Mutating a nanobody against a bacterial metal-sulfur cluster assembly factor

The target was a bacterial metal-sulfur cluster assembly factor. Its site combined an exposed strand edge with the neighbouring helix. Every structure here was predicted, and every binding verdict was computed from those models rather than measured.

Target: MPAESGAPPDAVWDALQRVTDPELPVSIVDLGMVYAVAVYEGGRVAIDLTFTSIGCPGMEMILEDVRAAIEAVPGVTDVAIEIVWSPPWTKARLTTRGRRLLQASGLSL

Starting nanobody: EVQLVESGGGLVEAGGSLRLSCVASGLTFGRHAMAWFRQVPGQEREFVSHINAAGNIMYYADSVKGRFTISRDNAKNAMYLQMNELKPDDTAVYYCAALGEDRKYSTEEEDYDFWGQGTQVTVSS

Modelled complex:
Amino acid sequence: MPAESGAPPDAVWDALQRVTDPELPVSIVDLGMVYAVAVYEGGRVAIDLTFTSIGCPGMEMILEDVRAAIEAVPGVTDVAIEIVWSPPWTKARLTTRGRRLLQASGLSL
Amino acid sequence: EVQLVESGGGLVEAGGSLRLSCVASGLTFGRHAMAWFRQVPGQEREFVSHINAAGNIMYYADSVKGRFTISRDNAKNAMYLQMNELKPDDTAVYYCAALGEDRKYSTEEEDYDFWGQGTQVTVSS
């Protein structure tokens, strides 16, 4: 039964894990692009998102995909996305899974 | 032995700010989601805010959204609550609490395994 008190934070995070970079075969979560997620009672969600230096970012496509994924989570009423550049993204932000997937696709890390 | 110690409470005028700290020992801090609750005498504890173990997913009760910010520094075994635009209705004892490692999220006080002793916040008009 969906809760009337808003979206569960884990469901929001899981939705983000399904969004991939159009240039890289890896989720934005595994790329370390999601700096913060704030979920508010009542269903507002705020996301701090950054972009990698590994490839050419499809910024508009990623933003559209993030918005669509979060809006589809039951309980979400509003989505705000802020692009943040500080601290700068580095390879240290890759998850173990993200690093493995990038290496399997031929990228030197 | 697990210990959670709050600090930073005090008396502040309405509209003012306080920053609460919770320092943890006796557990692997970075494996535990954390929360702030508050309690007015004679009432049940009220959920205020939650932060996941990694520190990048936050949840806020409606009564404090836009005014309070939860954060953590896992290297210092510390969690914080920045409280801005304080109102007399924010007057309460504030408690930090930790979930067990098996649980990622809850707003229910009975799900929290470890608790601090509390710090008093008093907001005067």

Numbering is sequential along each chain, with no antibody scheme. Residues mentioned below with numbers under 50 are the target's, and the rest are the binder's.

Initially, the backbone of binder Asn56, Met58 and Tyr60 hydrogen-bonded along the target strand at Val37, Val39 and Glu41. Ile57 and Tyr59 in CDR2, with Tyr105 in CDR3, leaned on the helix at Pro9.

1. The first candidate had tyrosine in place of Ile57, which touched Pro9 and Trp13. With it, predicted binding rose sharply, making this the current lead. Tyr57 kept those contacts, reached Val12, Val37 and Val39, and hydrogen-bonded to the Pro9 backbone. It probably filled the greasy groove between helix and strand better.

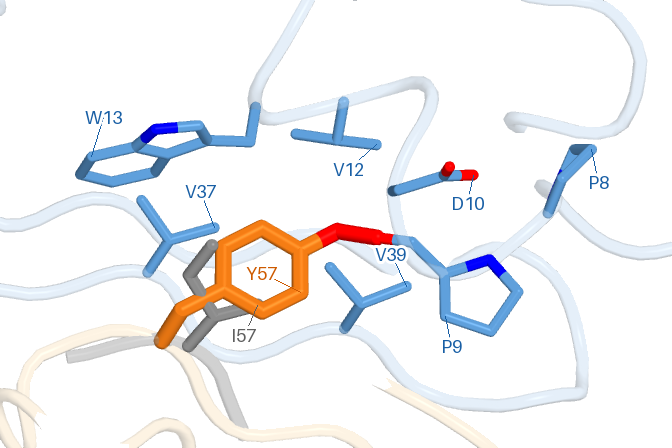
Tyrosine (orange) in place of Ile57 (gray), with target residues in blue, including Pro9, Val12 and Trp13. In every panel, a dashed line is a polar contact in that particular model; the discussion ignores those that don't recur across predictions.

2. Here methionine was examined in place of both Tyr57, in that groove, and Tyr59, which touched Pro9, Val39 and Glu41. Predicted binding was greatly diminished. No reliable complex emerged, perhaps because flexible chains replaced two rigid rings.

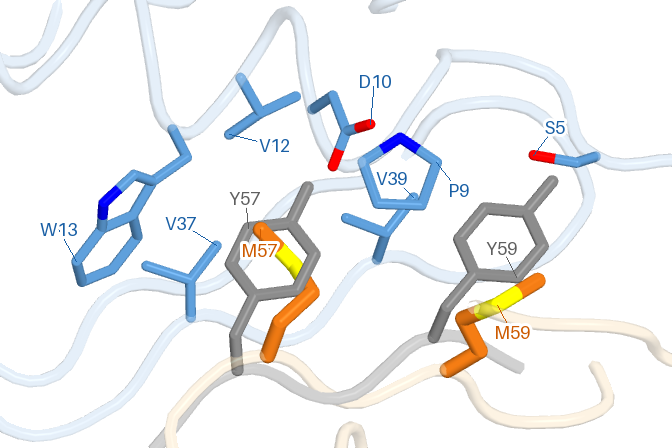
Methionine in place of Tyr57 and Tyr59, near target Pro9, Trp13 and Val39.

3. Next came leucine in place of the groove's Tyr57, plus aspartate in place of CDR3 Glu108, which had no persistent target contact. Together they appeared to favor modelled binding, and both entered the current lead. Leu57 touched Pro9, Trp13 and Val37 without the hydrogen bond, while Asp108 stayed uninvolved. This pair alone could not show which mutation helped.

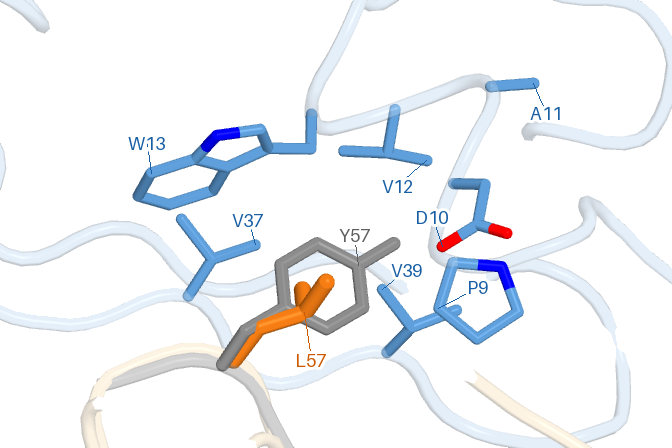
Leucine in place of Tyr57, beside target Pro9, Trp13 and Val37.

4. Phenylalanine went in place of Leu57, against Pro9, Trp13 and Val37. Swapped into the current lead, it badly impaired predicted binding. The ring added Val12 and Val39, binder Met58 met Ala38, and Asp62 hydrogen-bonded to the Gly42 backbone, but Tyr59 lost Pro9. The ring may have nudged that neighbour off the helix.

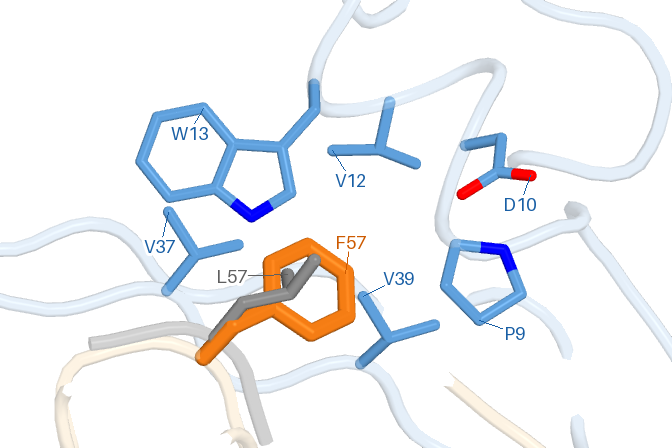
Phenylalanine in place of Leu57, near target Pro9, Val12 and Val39.

5. With aspartate in place of Leu57, at the same nonpolar patch, predicted binding fell steeply. The binder had no trustworthy placement. Burying a carboxylate without a partner is costly, and the target's nearby Asp10 may have repelled it.

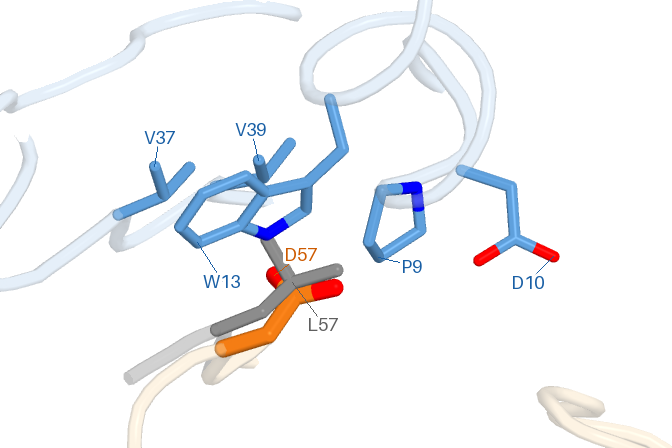
Aspartate in place of Leu57, near target Asp10 and Trp13.

6. This candidate put tyrosine back in place of Leu57 in the groove, retaining Asp108. Were the binder to take it on, the predicted result would be a loss of binding. Tyr57 recovered all its earlier contacts, so a broader footprint was not automatically better. The comparison isolated leucine's advantage, possibly a more comfortable fit.

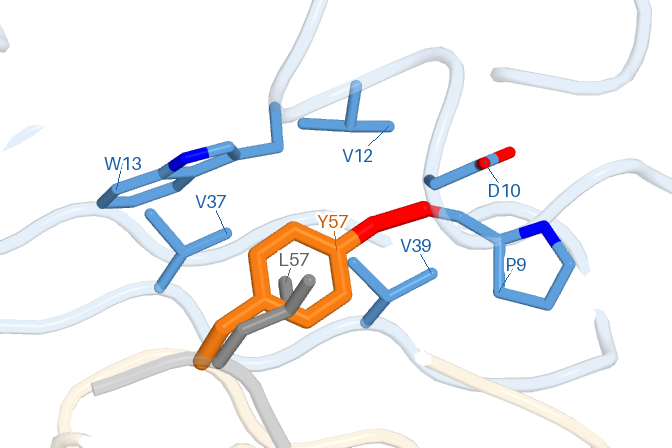
Tyrosine in place of Leu57, beside target Pro9, Val12 and Trp13.

7. Here tryptophan was examined in place of Tyr59, which lay against Pro9, Val39 and Glu41. Modelled binding was much diminished. Trp59 gained Ser5 and Tyr40 but left Glu41, and binder Tyr60 picked up Ala38. The larger ring probably sat differently along the strand.

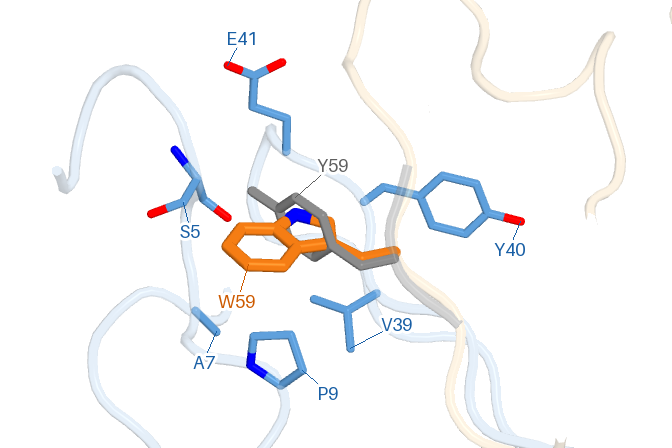
Tryptophan in place of Tyr59, near target Ser5, Tyr40 and Glu41.

8. This candidate paired isoleucine in place of the groove's Leu57 with phenylalanine in place of Tyr59, beside Pro9 and the strand. Together they appeared strongly to disfavor predicted binding. Ile57 held only Trp13, whereas Phe59 kept tyrosine's contacts and added Tyr40. Poorer groove packing or the missing hydroxyl could have been responsible.

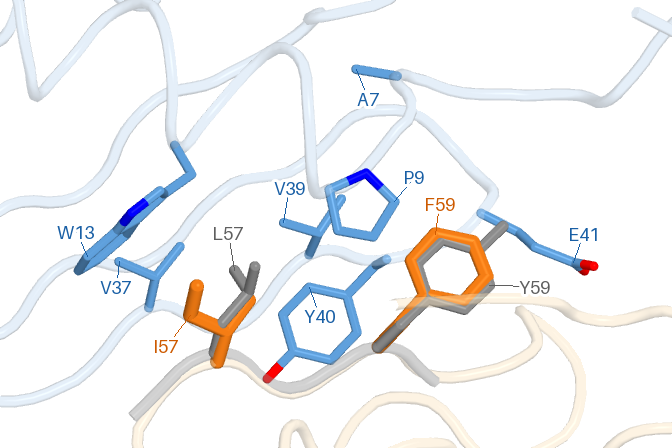
Isoleucine in place of Leu57 and phenylalanine in place of Tyr59, near target Pro9, Trp13 and Tyr40.

9. Isoleucine went in place of Tyr59, which spanned helix and strand, and methionine in place of Tyr105, which rested on Pro9. In the current lead, the pair severely impaired computed binding. Ile59 kept only Pro9, Met105 touched Pro9 and Asp10, and binder Asp62 rearranged its hydrogen bonding around Glu41 and Gly42. Isoleucine seemed too short to reach the strand, though either mutation could have hurt.

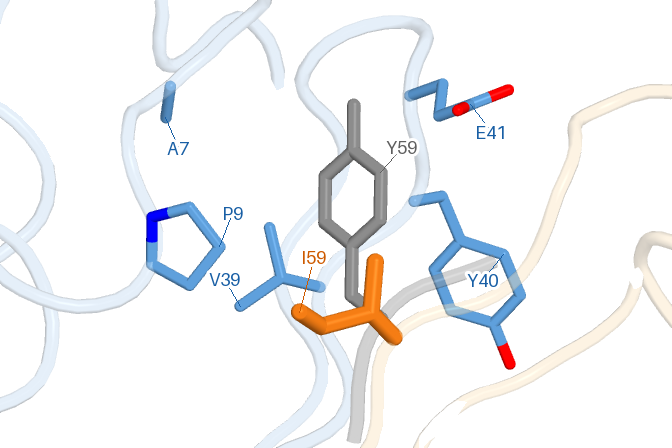
Isoleucine in place of Tyr59, near target Pro9, Val39 and Glu41.

10. With valine in place of Leu57 and isoleucine in place of Tyr105, both of which touched Pro9, predicted binding fell markedly. Val57 retained Trp13 and Val37, but Ile105 had no lasting contact. Both smaller side chains had let go of Pro9, a plausible shared cause.

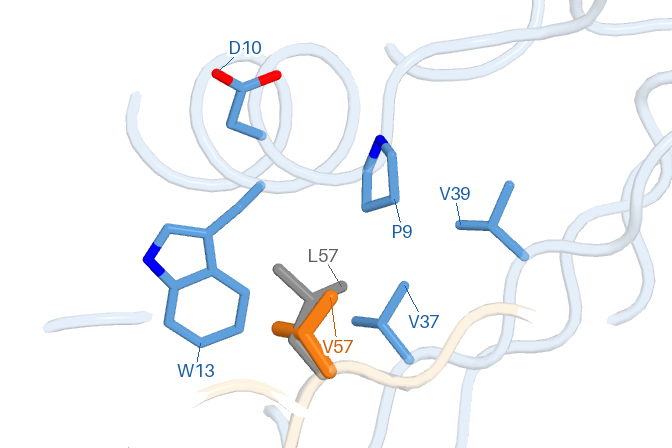
Valine in place of Leu57, near target Pro9, Trp13 and Val37.

11. Asn56 now touched Trp13 besides its backbone bond to Val37, and Tyr105 met Pro9. Were the binder to take phenylalanine in place of Asn56 and arginine in place of Tyr105, the predicted result would be a large loss. No dependable arrangement was found. Bulk at the strand edge or charge beside proline might explain it.

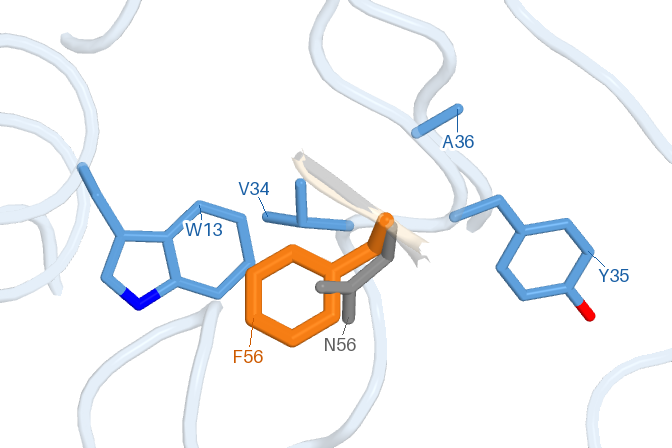
Phenylalanine in place of Asn56, overlaid on the earlier pose near target Trp13 and Tyr35.

12. Here tyrosine was examined in place of Asn56, beside Trp13, with glycine in place of Tyr105, beside Pro9. Predicted binding was greatly diminished, and the pose was again uncertain. Glycine left no side chain to cover Pro9, and a ring may have crowded position 56.

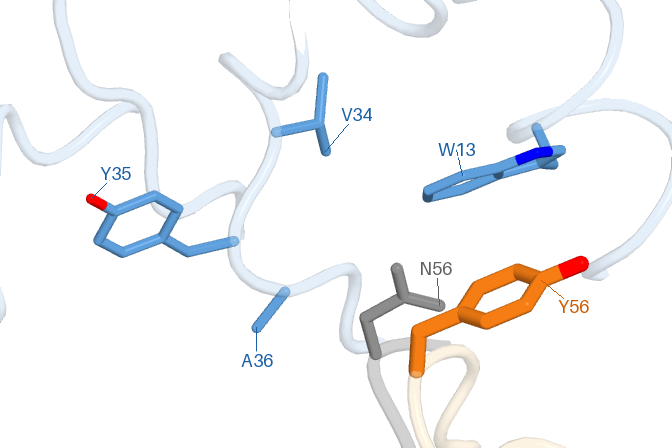
Tyrosine in place of Asn56, near target Trp13 and Tyr35.

13. Threonine in place of Asn56 accompanied tyrosine in place of Leu57, replacing two residues that touched Trp13. Together they appeared to disfavor modelled binding heavily. Thr56 kept the Val37 backbone bond but traded Trp13 for Tyr35, while Tyr57 made its familiar contacts. Tyrosine alone had cost less, suggesting that threonine added a penalty.

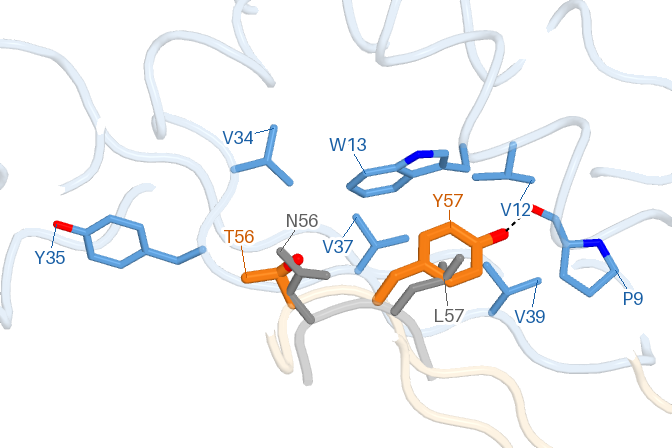
Threonine in place of Asn56 and tyrosine in place of Leu57, near target Trp13, Tyr35 and Val37.

14. Serine went in place of CDR2 Ala53, which made no regular target contact, and phenylalanine in place of Tyr105, on Pro9. Swapped into the current lead, the pair boosted predicted binding, and both were kept. Ser53 stayed off the target, Phe105 held Pro9, and binder Tyr60 gained Ala38. Aromatic faces suit proline rings, but neither mutation could be credited separately.

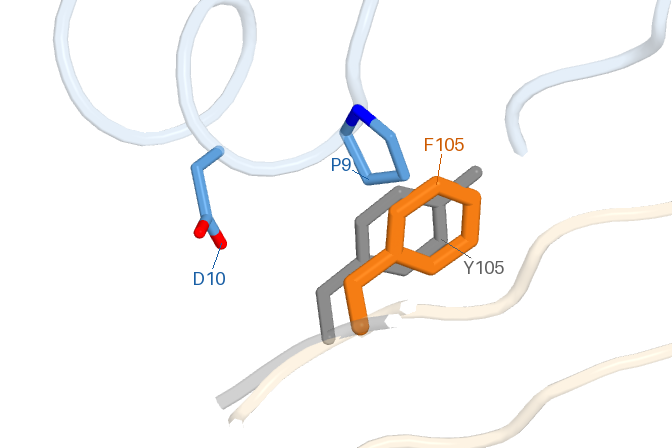
Phenylalanine in place of Tyr105, beside target Pro9 and Asp10.

15. With proline in place of Leu57 and leucine in place of Phe105, both contacts of Pro9, predicted binding dropped sharply. No credible docking emerged. Proline may have distorted the strand-pairing backbone, though the ring at 105 was also gone.

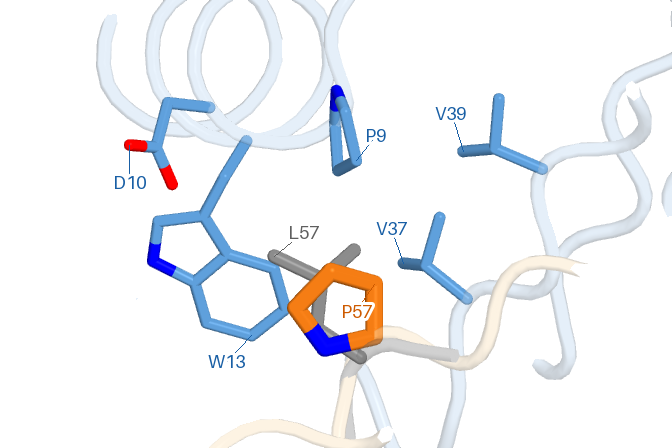
Proline in place of Leu57, overlaid on the earlier pose near target Pro9 and Val37.

16. Asn56 and Leu57 both met Trp13. Were the binder to take tryptophan in place of each, the predicted result would be a major loss of binding. The complex could not be placed reliably, perhaps because adjacent indoles were too bulky.

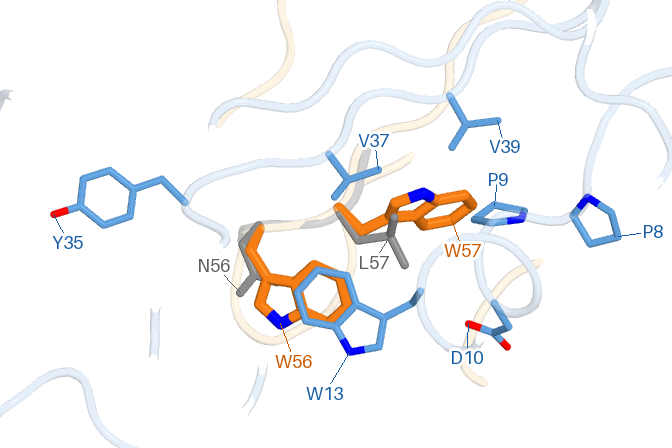
Tryptophan in place of Asn56 and Leu57, overlaid on the earlier pose near target Pro9, Trp13 and Tyr35.

17. Here isoleucine alone was examined in place of Leu57, which touched Pro9, Trp13 and Val37. Predicted binding was diminished. Ile57 missed Pro9, binder Asn56 lost Trp13, and Tyr60 lost Ala38. Since the two side chains are isomers, branching next to the backbone probably spoiled the fit.

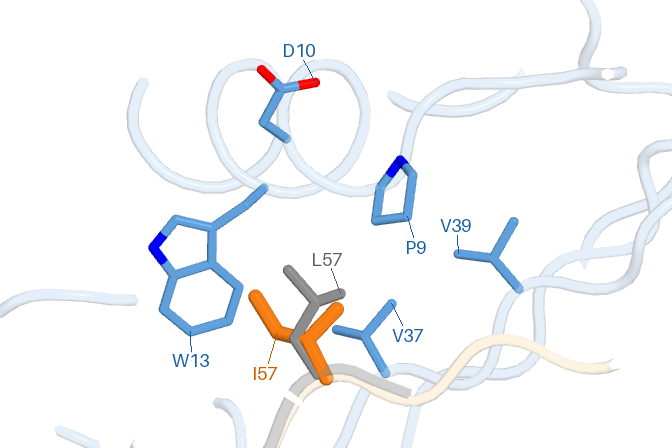
Isoleucine in place of Leu57, near target Pro9, Trp13 and Val37.

The best design was candidate 14, carrying Ser53, Leu57, Phe105 and Asp108. Its interface was confidently modelled, and its predicted binding was far better than the start's.

Final nanobody: EVQLVESGGGLVEAGGSLRLSCVASGLTFGRHAMAWFRQVPGQEREFVSHINSAGNLMYYADSVKGRFTISRDNAKNAMYLQMNELKPDDTAVYYCAALGEDRKFSTDEEDYDFWGQGTQVTVSS

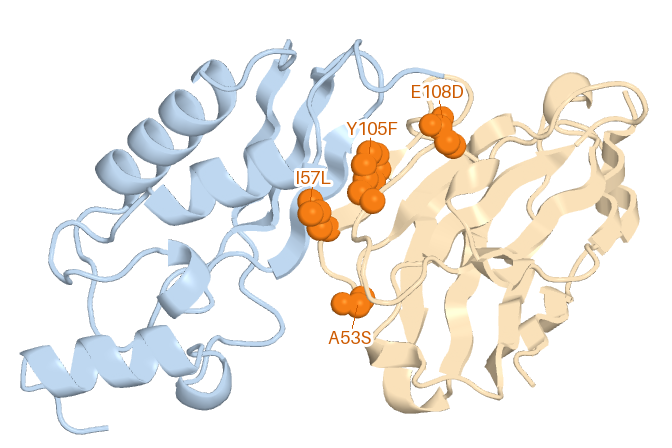
The final complex, with the target pale blue, the binder pale orange and the mutated side chains as orange spheres.

For this target, the predictions favored backbone pairing from binder positions 56, 58 and 60 onto Val37, Val39 and Glu41, flanked by Asp62 on Glu41 and Lys65 on Tyr40. Position 57 did best with leucine against Pro9, Trp13 and Val37, while rings, beta-branching and especially aspartate or phenylalanine fared worse. Position 59 preferred tyrosine bridging helix and strand, with tryptophan a poor substitute. Asparagine at 56 and an aromatic ring at 105 also looked worth keeping, although their replacements were only tested in pairs. The models argued against bulk at 56, uncovering Pro9, and choosing a side chain simply because it touched more of the target.